The target is an NlpC/P60 domain-containing protein from Sphingomonadaceae.

Target sequence: MSNIVERARAMIGVPFRLHGRSGSGLDCVGLAAVALGRDGASDVPCAYGLRSGDVARAEGWLRAAGLRPVTVARPGDLALVRPGPLQLHLMIGTGTGFVHAHAGLGRVVEMPGVSPWPVLGWWRA

Starting nanobody, numbered sequentially along its chain: QLQLVESGGGLVQAGGSMRLSCAASRNIIGHVMGWHRQAPGKQRELVAKISRGFTIYADSVKGRFTISRDNTKNTVYLQMNSLKVEDTAVYYCAAQDLKTLPEYWGQGTQVTVSS

Here is the predicted structure of the unmutated complex.
Amino acid sequence: MSNIVERARAMIGVPFRLHGRSGSGLDCVGLAAVALGRDGASDVPCAYGLRSGDVARAEGWLRAAGLRPVTVARPGDLALVRPGPLQLHLMIGTGTGFVHAHAGLGRVVEMPGVSPWPVLGWWRA
Amino acid sequence: QLQLVESGGGLVQAGGSMRLSCAASRNIIGHVMGWHRQAPGKQRELVAKISRGFTIYADSVKGRFTISRDNTKNTVYLQMNSLKVEDTAVYYCAAQDLKTLPEYWGQGTQVTVSS
């Protein structure tokens, strides 16, 4: 099991909080940063591309964070997904599902199975 | 099945320090351990979590509290420094398997910080 998946799963139950970067709350970018082990080393703002649906901007952030696109997913890869036309979201693939910060449920959860949203690409540290 | 027993709580003056311990009845290596607290009239909140070599803290305690674990003693600690009256709460140790919400809870230990 990759350290990324283990770190993501440790966050299950942490509240959802837009712009959250701590145990008091996480959004999808905050969860990804924690899973990648980058809480203290870098701060990846959630501010703009994900809320606008701007794929190029989101991919720019992923590259700036040192991630590279991959064509075949493995546990610990990040999925960039599109829940709606103006929405992007990041999830951590576990091999059998996804860990993500769920705004509707108000907390970090793991969803089993395939993504309910189109996956635009996979990104690896 | 997994039993957790907290100790180390009590009364302390603001600015002081206190260390809480959580003894587990069996091996905790495969668990995510955490400390939560519940102040009077408030909902229980996460204070800190520890997985193998990784920690996360609530904003209100960062820089003041440190979670640690000793897997050989099946024990989790919370070192609390620079205590504030707002830290007054019942502190609970919790354990969770990966993929779950916390599912094992201790009885709680009272921490009271006086001004």

Every structure and binding outcome here comes from prediction, and none has been measured.

## Variant 1: position 52

Q: Should we expect changing the binder's arginine 52 to lysine to leave binding intact, or alter it?

A: Leave it intact, the prediction says. In the CDR2 loop, Arg52 only grazes the target's Glu6, while lysine rests against it and forms a salt bridge. Both side chains are positive, which may make them interchangeable here. The starting design remains the template, our best design so far.

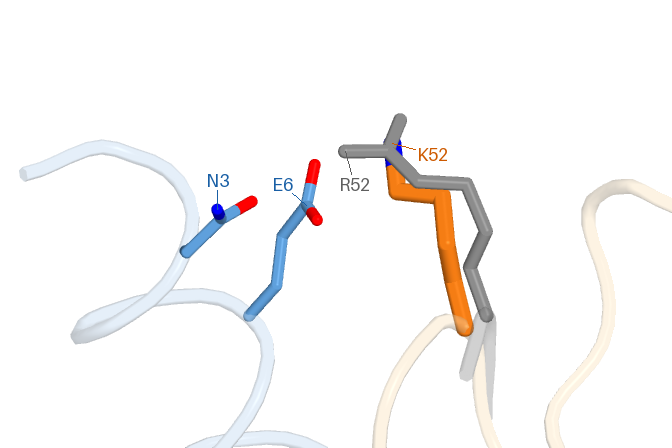
Arginine 52 to lysine beside Asn3 and Glu6, with the old side chain gray, the new one orange and target residues blue. In every panel, a dashed line is a polar contact in that particular model; some don't hold up in repeat predictions, and the text doesn't count them.

## Variant 2: position 51

Q: Is the serine 51 to tyrosine variant predicted to bind the target worse?

A: Yes, worse. Ser51 in CDR2 hydrogen-bonds to Glu6 on a target helix. With tyrosine, the binder cannot be placed reliably, perhaps because the ring is too bulky for a spot that suits a small hydroxyl group. Serine stays.

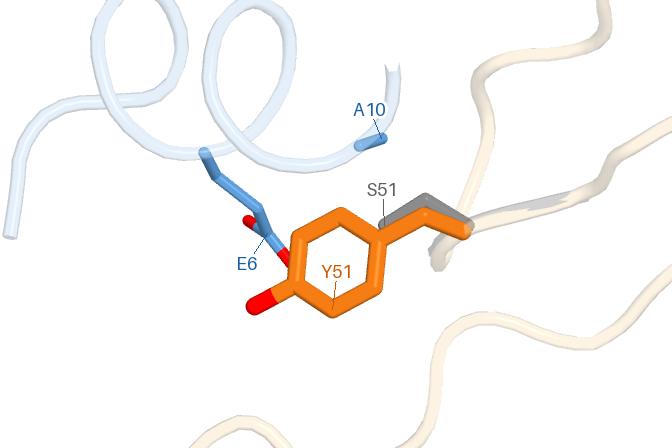
Serine 51 to tyrosine, overlaid on the template's pose near target Glu6 and Ala10.

## Variant 3: positions 54 and 100

Q: Weaker or stronger: the binder with phenylalanine 54 to aspartate and threonine 100 to isoleucine?

A: Much weaker, by prediction. Phe54 in CDR2 lies against the target's Arg7 and Val34, while Thr100 in CDR3 hardly reaches target Ile12. The variant has no dependable pose. Losing the aromatic packing is a plausible cause, but the two replacements are not separated, and neither is kept.

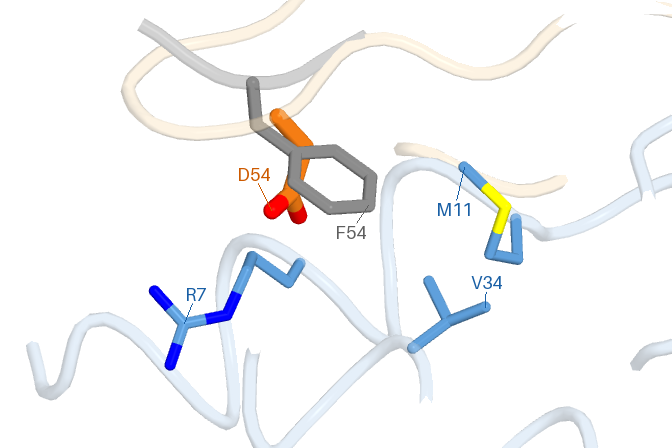
Phenylalanine 54 to aspartate, overlaid on the template's pose near target Arg7, Met11 and Val34.

## Variant 4: position 49

Q: Should we expect lysine 49 to leucine to preserve binding, or change it?

A: Change it, much for the worse in the model. Lys49 in CDR2 hydrogen-bonds to the target backbone at Ala10 and Ile12. A leucine side chain has nothing to donate to backbone oxygens, which probably explains why no convincing complex forms. The template keeps lysine.

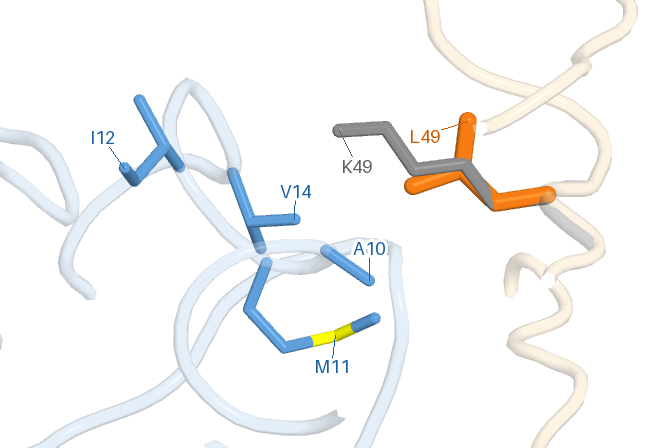
Lysine 49 to leucine, overlaid on the template's pose near target Ala10, Met11, Ile12 and Val14.

## Variant 5: position 53

Q: Is the glycine 53 to aspartate variant expected to bind worse?

A: No, better. Gly53 in CDR2 has no side chain and no consistent contact with the target. Aspartate adds a hydrogen bond to the target's Asn3 and a salt bridge with its Arg7, so the gain plausibly comes from giving these helix residues a polar, negative partner. This variant becomes the template.

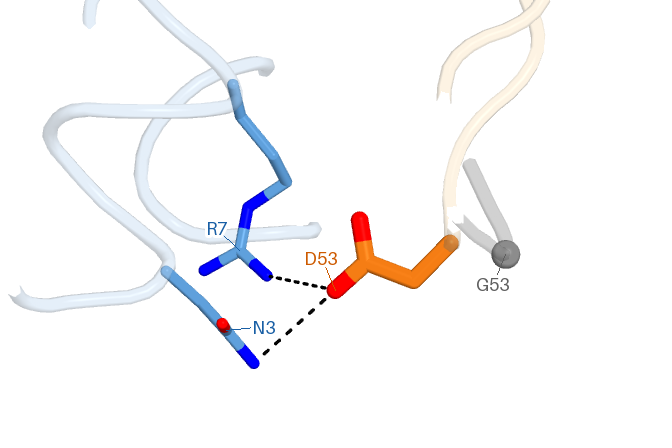
Glycine 53 to aspartate beside target Asn3 and Arg7.

## Variant 6: positions 52 and 98

Q: Weaker or stronger: the binder with arginine 52 to tryptophan and leucine 98 to isoleucine?

A: Far weaker, as computed. In the current template, Arg52 makes a salt bridge with the target's Glu6, and Leu98 in CDR3 leans on target Glu6 and Arg9. The variant finds no reliable placement. Tryptophan removes a charge and isoleucine branches closer to the backbone, so either could be responsible. Both are dropped.

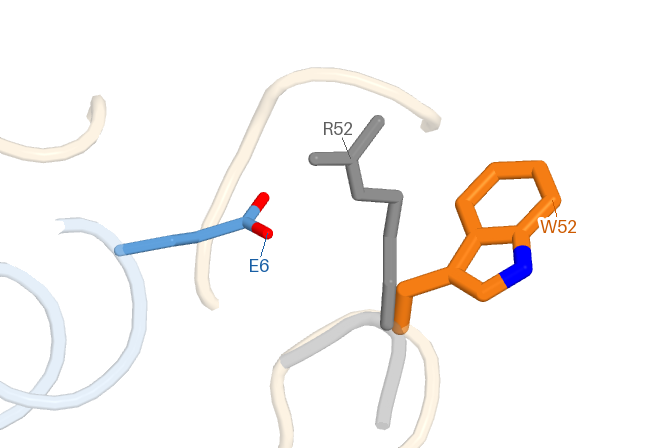
Arginine 52 to tryptophan, overlaid on the template's pose near target Glu6.

## Variant 7: position 57

Q: Should we expect tyrosine 57 to phenylalanine to leave binding as it is, or shift it?

A: Leave it about as it is, in the prediction. This CDR2 residue hydrogen-bonds to the target's Gly23 backbone to backbone, and phenylalanine keeps that bond. The tyrosine hydroxyl therefore seems dispensable, but removing it gains nothing, and the template is unchanged.

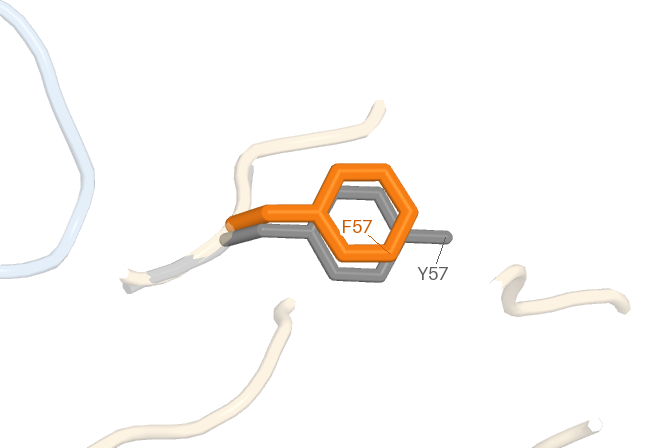
Tyrosine 57 to phenylalanine, with no target residue near enough to be drawn.

## Variant 8: position 56

Q: Is the isoleucine 56 to glutamine variant going to bind worse in the model?

A: Yes, far worse. Ile56 in CDR2 nestles against the target's helix residue Met11 and loop residues Ser22 and Gly23. With glutamine, no trustworthy pose emerges. This patch seems to prefer a compact, nonpolar side chain to a flexible amide, and isoleucine stays.

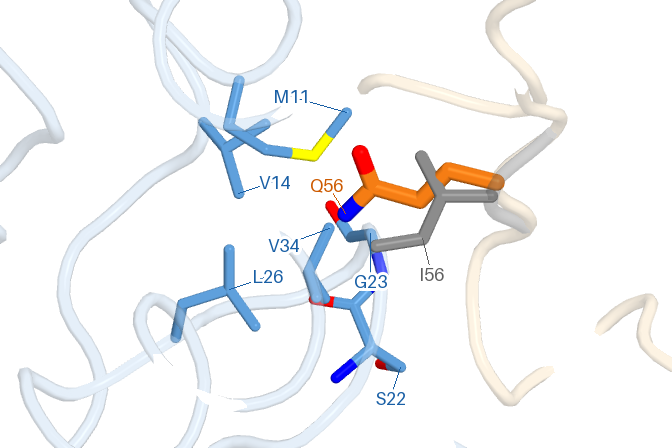
Isoleucine 56 to glutamine, overlaid on the template's pose near target Met11, Ser22, Gly23 and Leu26.

## Variant 9: position 55

Q: Weaker or stronger: the binder with threonine 55 to serine?

A: Stronger, by prediction. The replacement removes a methyl group from CDR2, between the binder's Phe54 and Ile56. Neither threonine nor serine touches the target consistently, so the contacts do not explain the gain. Ser55 joins Asp53 in the template.

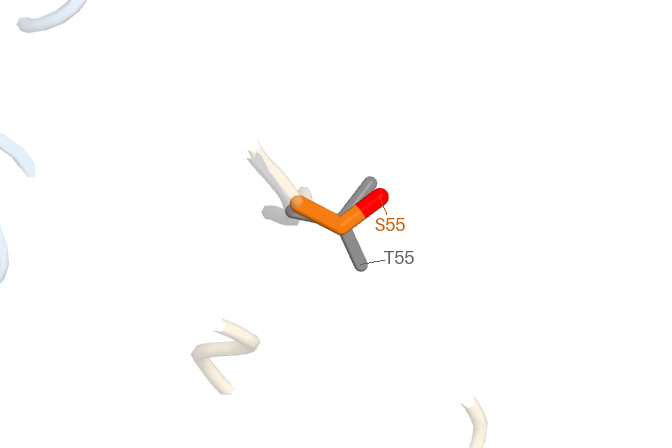
Threonine 55 to serine, with no target residue near enough to be drawn.

## Variant 10: position 99

Q: Should we expect lysine 99 to glutamate to leave binding intact, or change it?

A: Change it for the worse, as modelled. Lys99 in CDR3 lies against the target's Arg9, bringing two positive charges together. Glutamate keeps the packing and makes a salt bridge, and the binder's Ile56 gains a contact with target Leu26. These changes look favorable and do not account for the loss: a new salt bridge is no guarantee of a better design. Lysine stays.

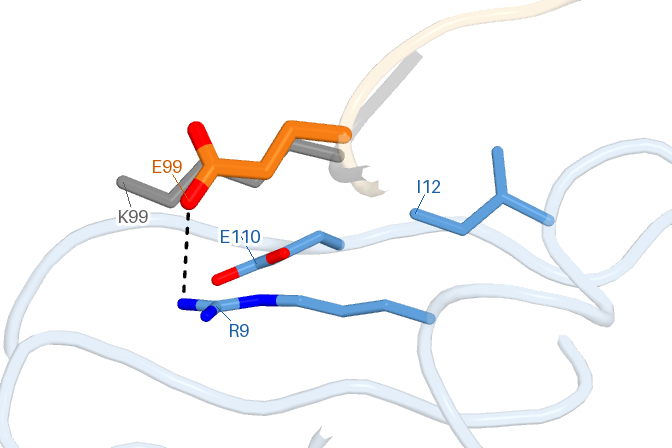
Lysine 99 to glutamate beside target Arg9, Ile12 and Glu110.

## Variant 11: position 101

Q: Is the leucine 101 to lysine variant predicted to bind worse?

A: No, about equally. Leu101 in CDR3 rests on the target's Ile12 and Arg107. Lysine trades that packing for a salt bridge with Glu110 on a target strand, while coming close to the target's positive Arg9. The gains and costs may cancel, and the template keeps leucine.

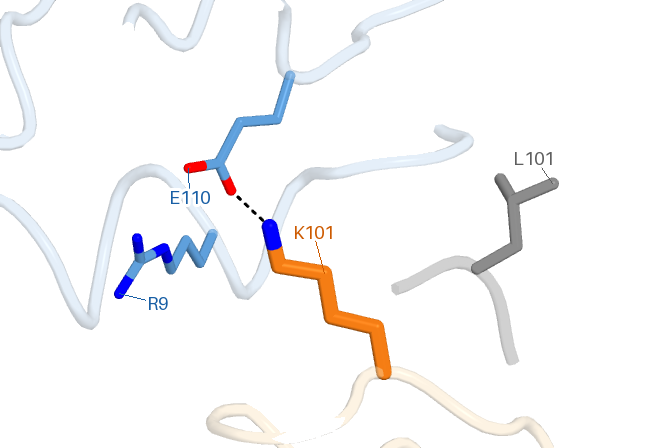
Leucine 101 to lysine near target Arg9 and Glu110, with the template overlaid on the variant's pose.

## Variant 12: positions 54 and 58

Q: Weaker or stronger: the binder with phenylalanine 54 to tryptophan and alanine 58 to tyrosine?

A: Much weaker, the model says. Phe54 fits against the target's Arg7, Met11 and Val34, and Ala58 just brushes its Gly23 and Ser24. Both replacements add bulk to CDR2, and the resulting pose is uncertain. Crowding is a reasonable guess, though this pair cannot tell us where. Neither is kept.

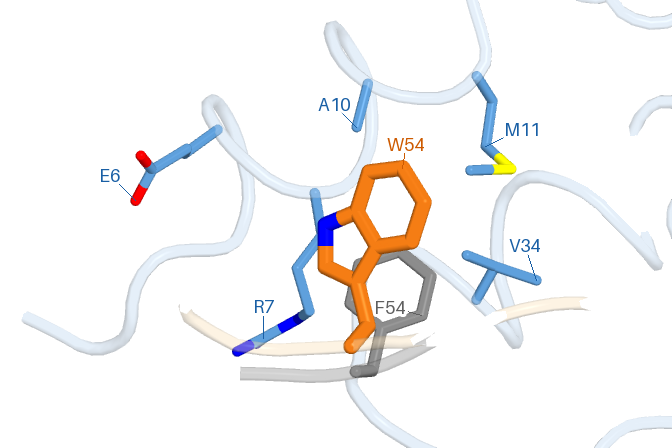
Phenylalanine 54 to tryptophan, overlaid on the template's pose near target Arg7, Met11 and Val34.

## Variant 13: position 99

Q: Should we expect lysine 99 to tyrosine to preserve binding, or alter it?

A: Alter it, with a large predicted loss. Tyrosine removes the positive charge beside the target's Arg9, yet the binder no longer settles into a clear position. Since glutamate also falls short, lysine's long, flexible chain may suit this spot despite its charge. It remains in the template.

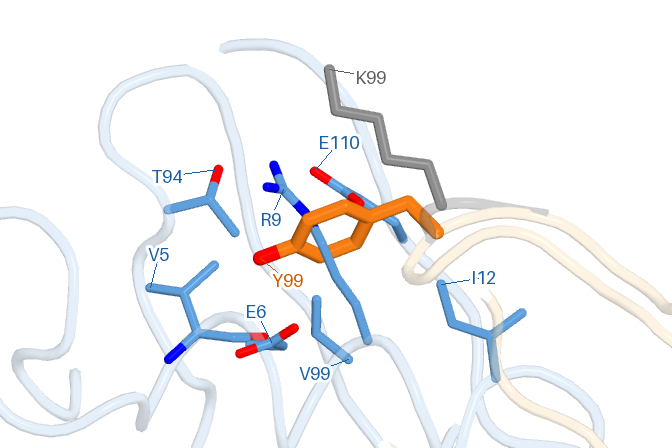
Lysine 99 to tyrosine, overlaid on the template's pose near target Glu6, Arg9, Ile12 and Glu110.

## Variant 14: positions 49 and 96

Q: Is the variant with lysine 49 to phenylalanine and glutamine 96 to tryptophan expected to bind worse?

A: Yes, far worse. Lys49 hydrogen-bonds to the target backbone at Ala10 and Ile12 and touches target Val14, while Gln96 in CDR3 also bonds to that Ile12 backbone. With two aromatic replacements, no credible pose remains. The leucine result makes losing Lys49 a likely cause, and tryptophan's share is unknown. Both replacements are set aside.

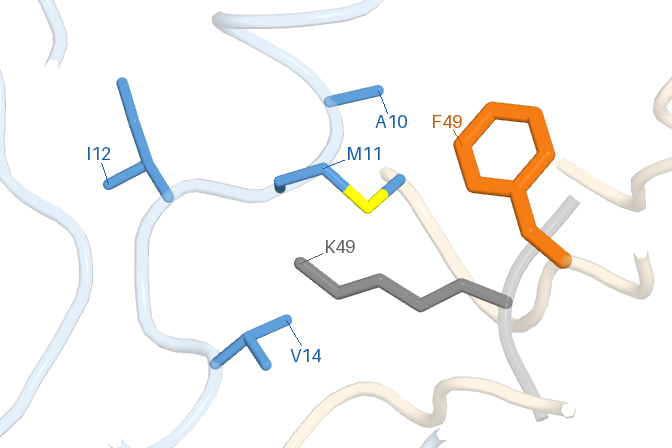
Lysine 49 to phenylalanine beside target Ala10, Met11, Ile12 and Val14.

## Variant 15: position 58

Q: Weaker or stronger: the binder with alanine 58 to tyrosine alone?

A: Far weaker, by prediction. Ala58 only skims the target loop at Gly23 and Ser24, but with tyrosine the binder cannot be placed with confidence. A light contact may mean there is little room to spare. This replacement is enough to explain the loss in variant 12, leaving the effect of Trp54 unresolved. Alanine stays.

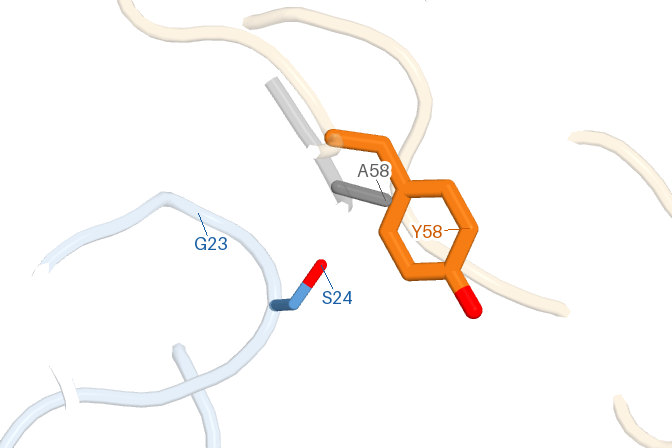
Alanine 58 to tyrosine beside target Gly23 and Ser24.

## Variant 16: positions 29 and 96

Q: Should we expect isoleucine 29 to threonine with glutamine 96 to arginine to leave binding intact, or change it?

A: Change it, much for the better in the prediction. Position 29 in CDR1 has no stable target contact before or after. At position 96, glutamine's hydrogen bond to the backbone of target Ile12 gives way to arginine packing against that residue. The binder's Leu98 gains a backbone hydrogen bond to target Arg9 and contact with target Ala10, and the binder's Leu101 now rests on that same Arg9. CDR3 seems to sit more snugly along the helix, but neither replacement can be credited alone. Both are carried forward.

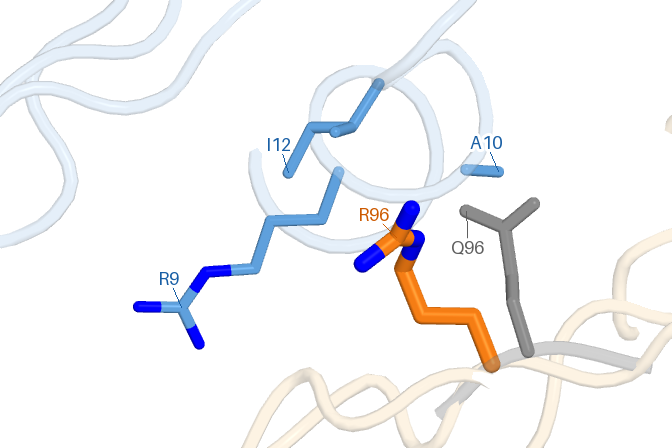
Glutamine 96 to arginine beside target Arg9, Ala10 and Ile12.

## The resulting design

The best design overall: QLQLVESGGGLVQAGGSMRLSCAASRNITGHVMGWHRQAPGKQRELVAKISRDFSIYADSVKGRFTISRDNTKNTVYLQMNSLKVEDTAVYYCAARDLKTLPEYWGQGTQVTVSS

It combines isoleucine 29 to threonine, glycine 53 to aspartate, threonine 55 to serine and glutamine 96 to arginine. Its interface is modelled with confidence, and it is predicted to bind far better than the starting nanobody.

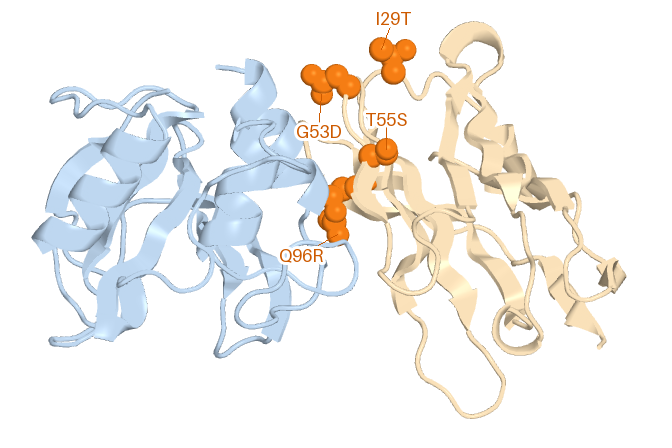
The whole final complex, with the target pale blue, the binder pale orange and the side chains that differ from the start as orange spheres.

## What this target wants

The predictions favor a binder whose CDR2 matches the target helix near Glu6 and Arg7 in both charge and shape. They favor Lys49 for bonding to the target backbone, a positive residue at 52 facing Glu6, and aspartate at 53 facing Arg7. Nonpolar Phe54 and Ile56 cover the patch around target Met11. Serine is preferred to threonine at 55, for no visible reason.

The binder's Leu46, the backbone of position 57 and Asp59 hold the target loop from Ser22 to Ser24, with Asp59 also pairing with target Arg17, although positions 46 and 59 are untested. In CDR3, the predictions favor Arg96, Leu98 and Leu101 packed over target Arg9, Ala10 and Ile12, with Arg96 assessed only alongside Thr29. Phenylalanine at 57 and lysine at 101 are tolerated.

The predictions disfavor bulky rings in place of the binder's small Ser51 and Ala58, a nonpolar residue at 49, a polar amide at 56, and exchanging Lys99 for glutamate or tyrosine, however awkward its charge may look.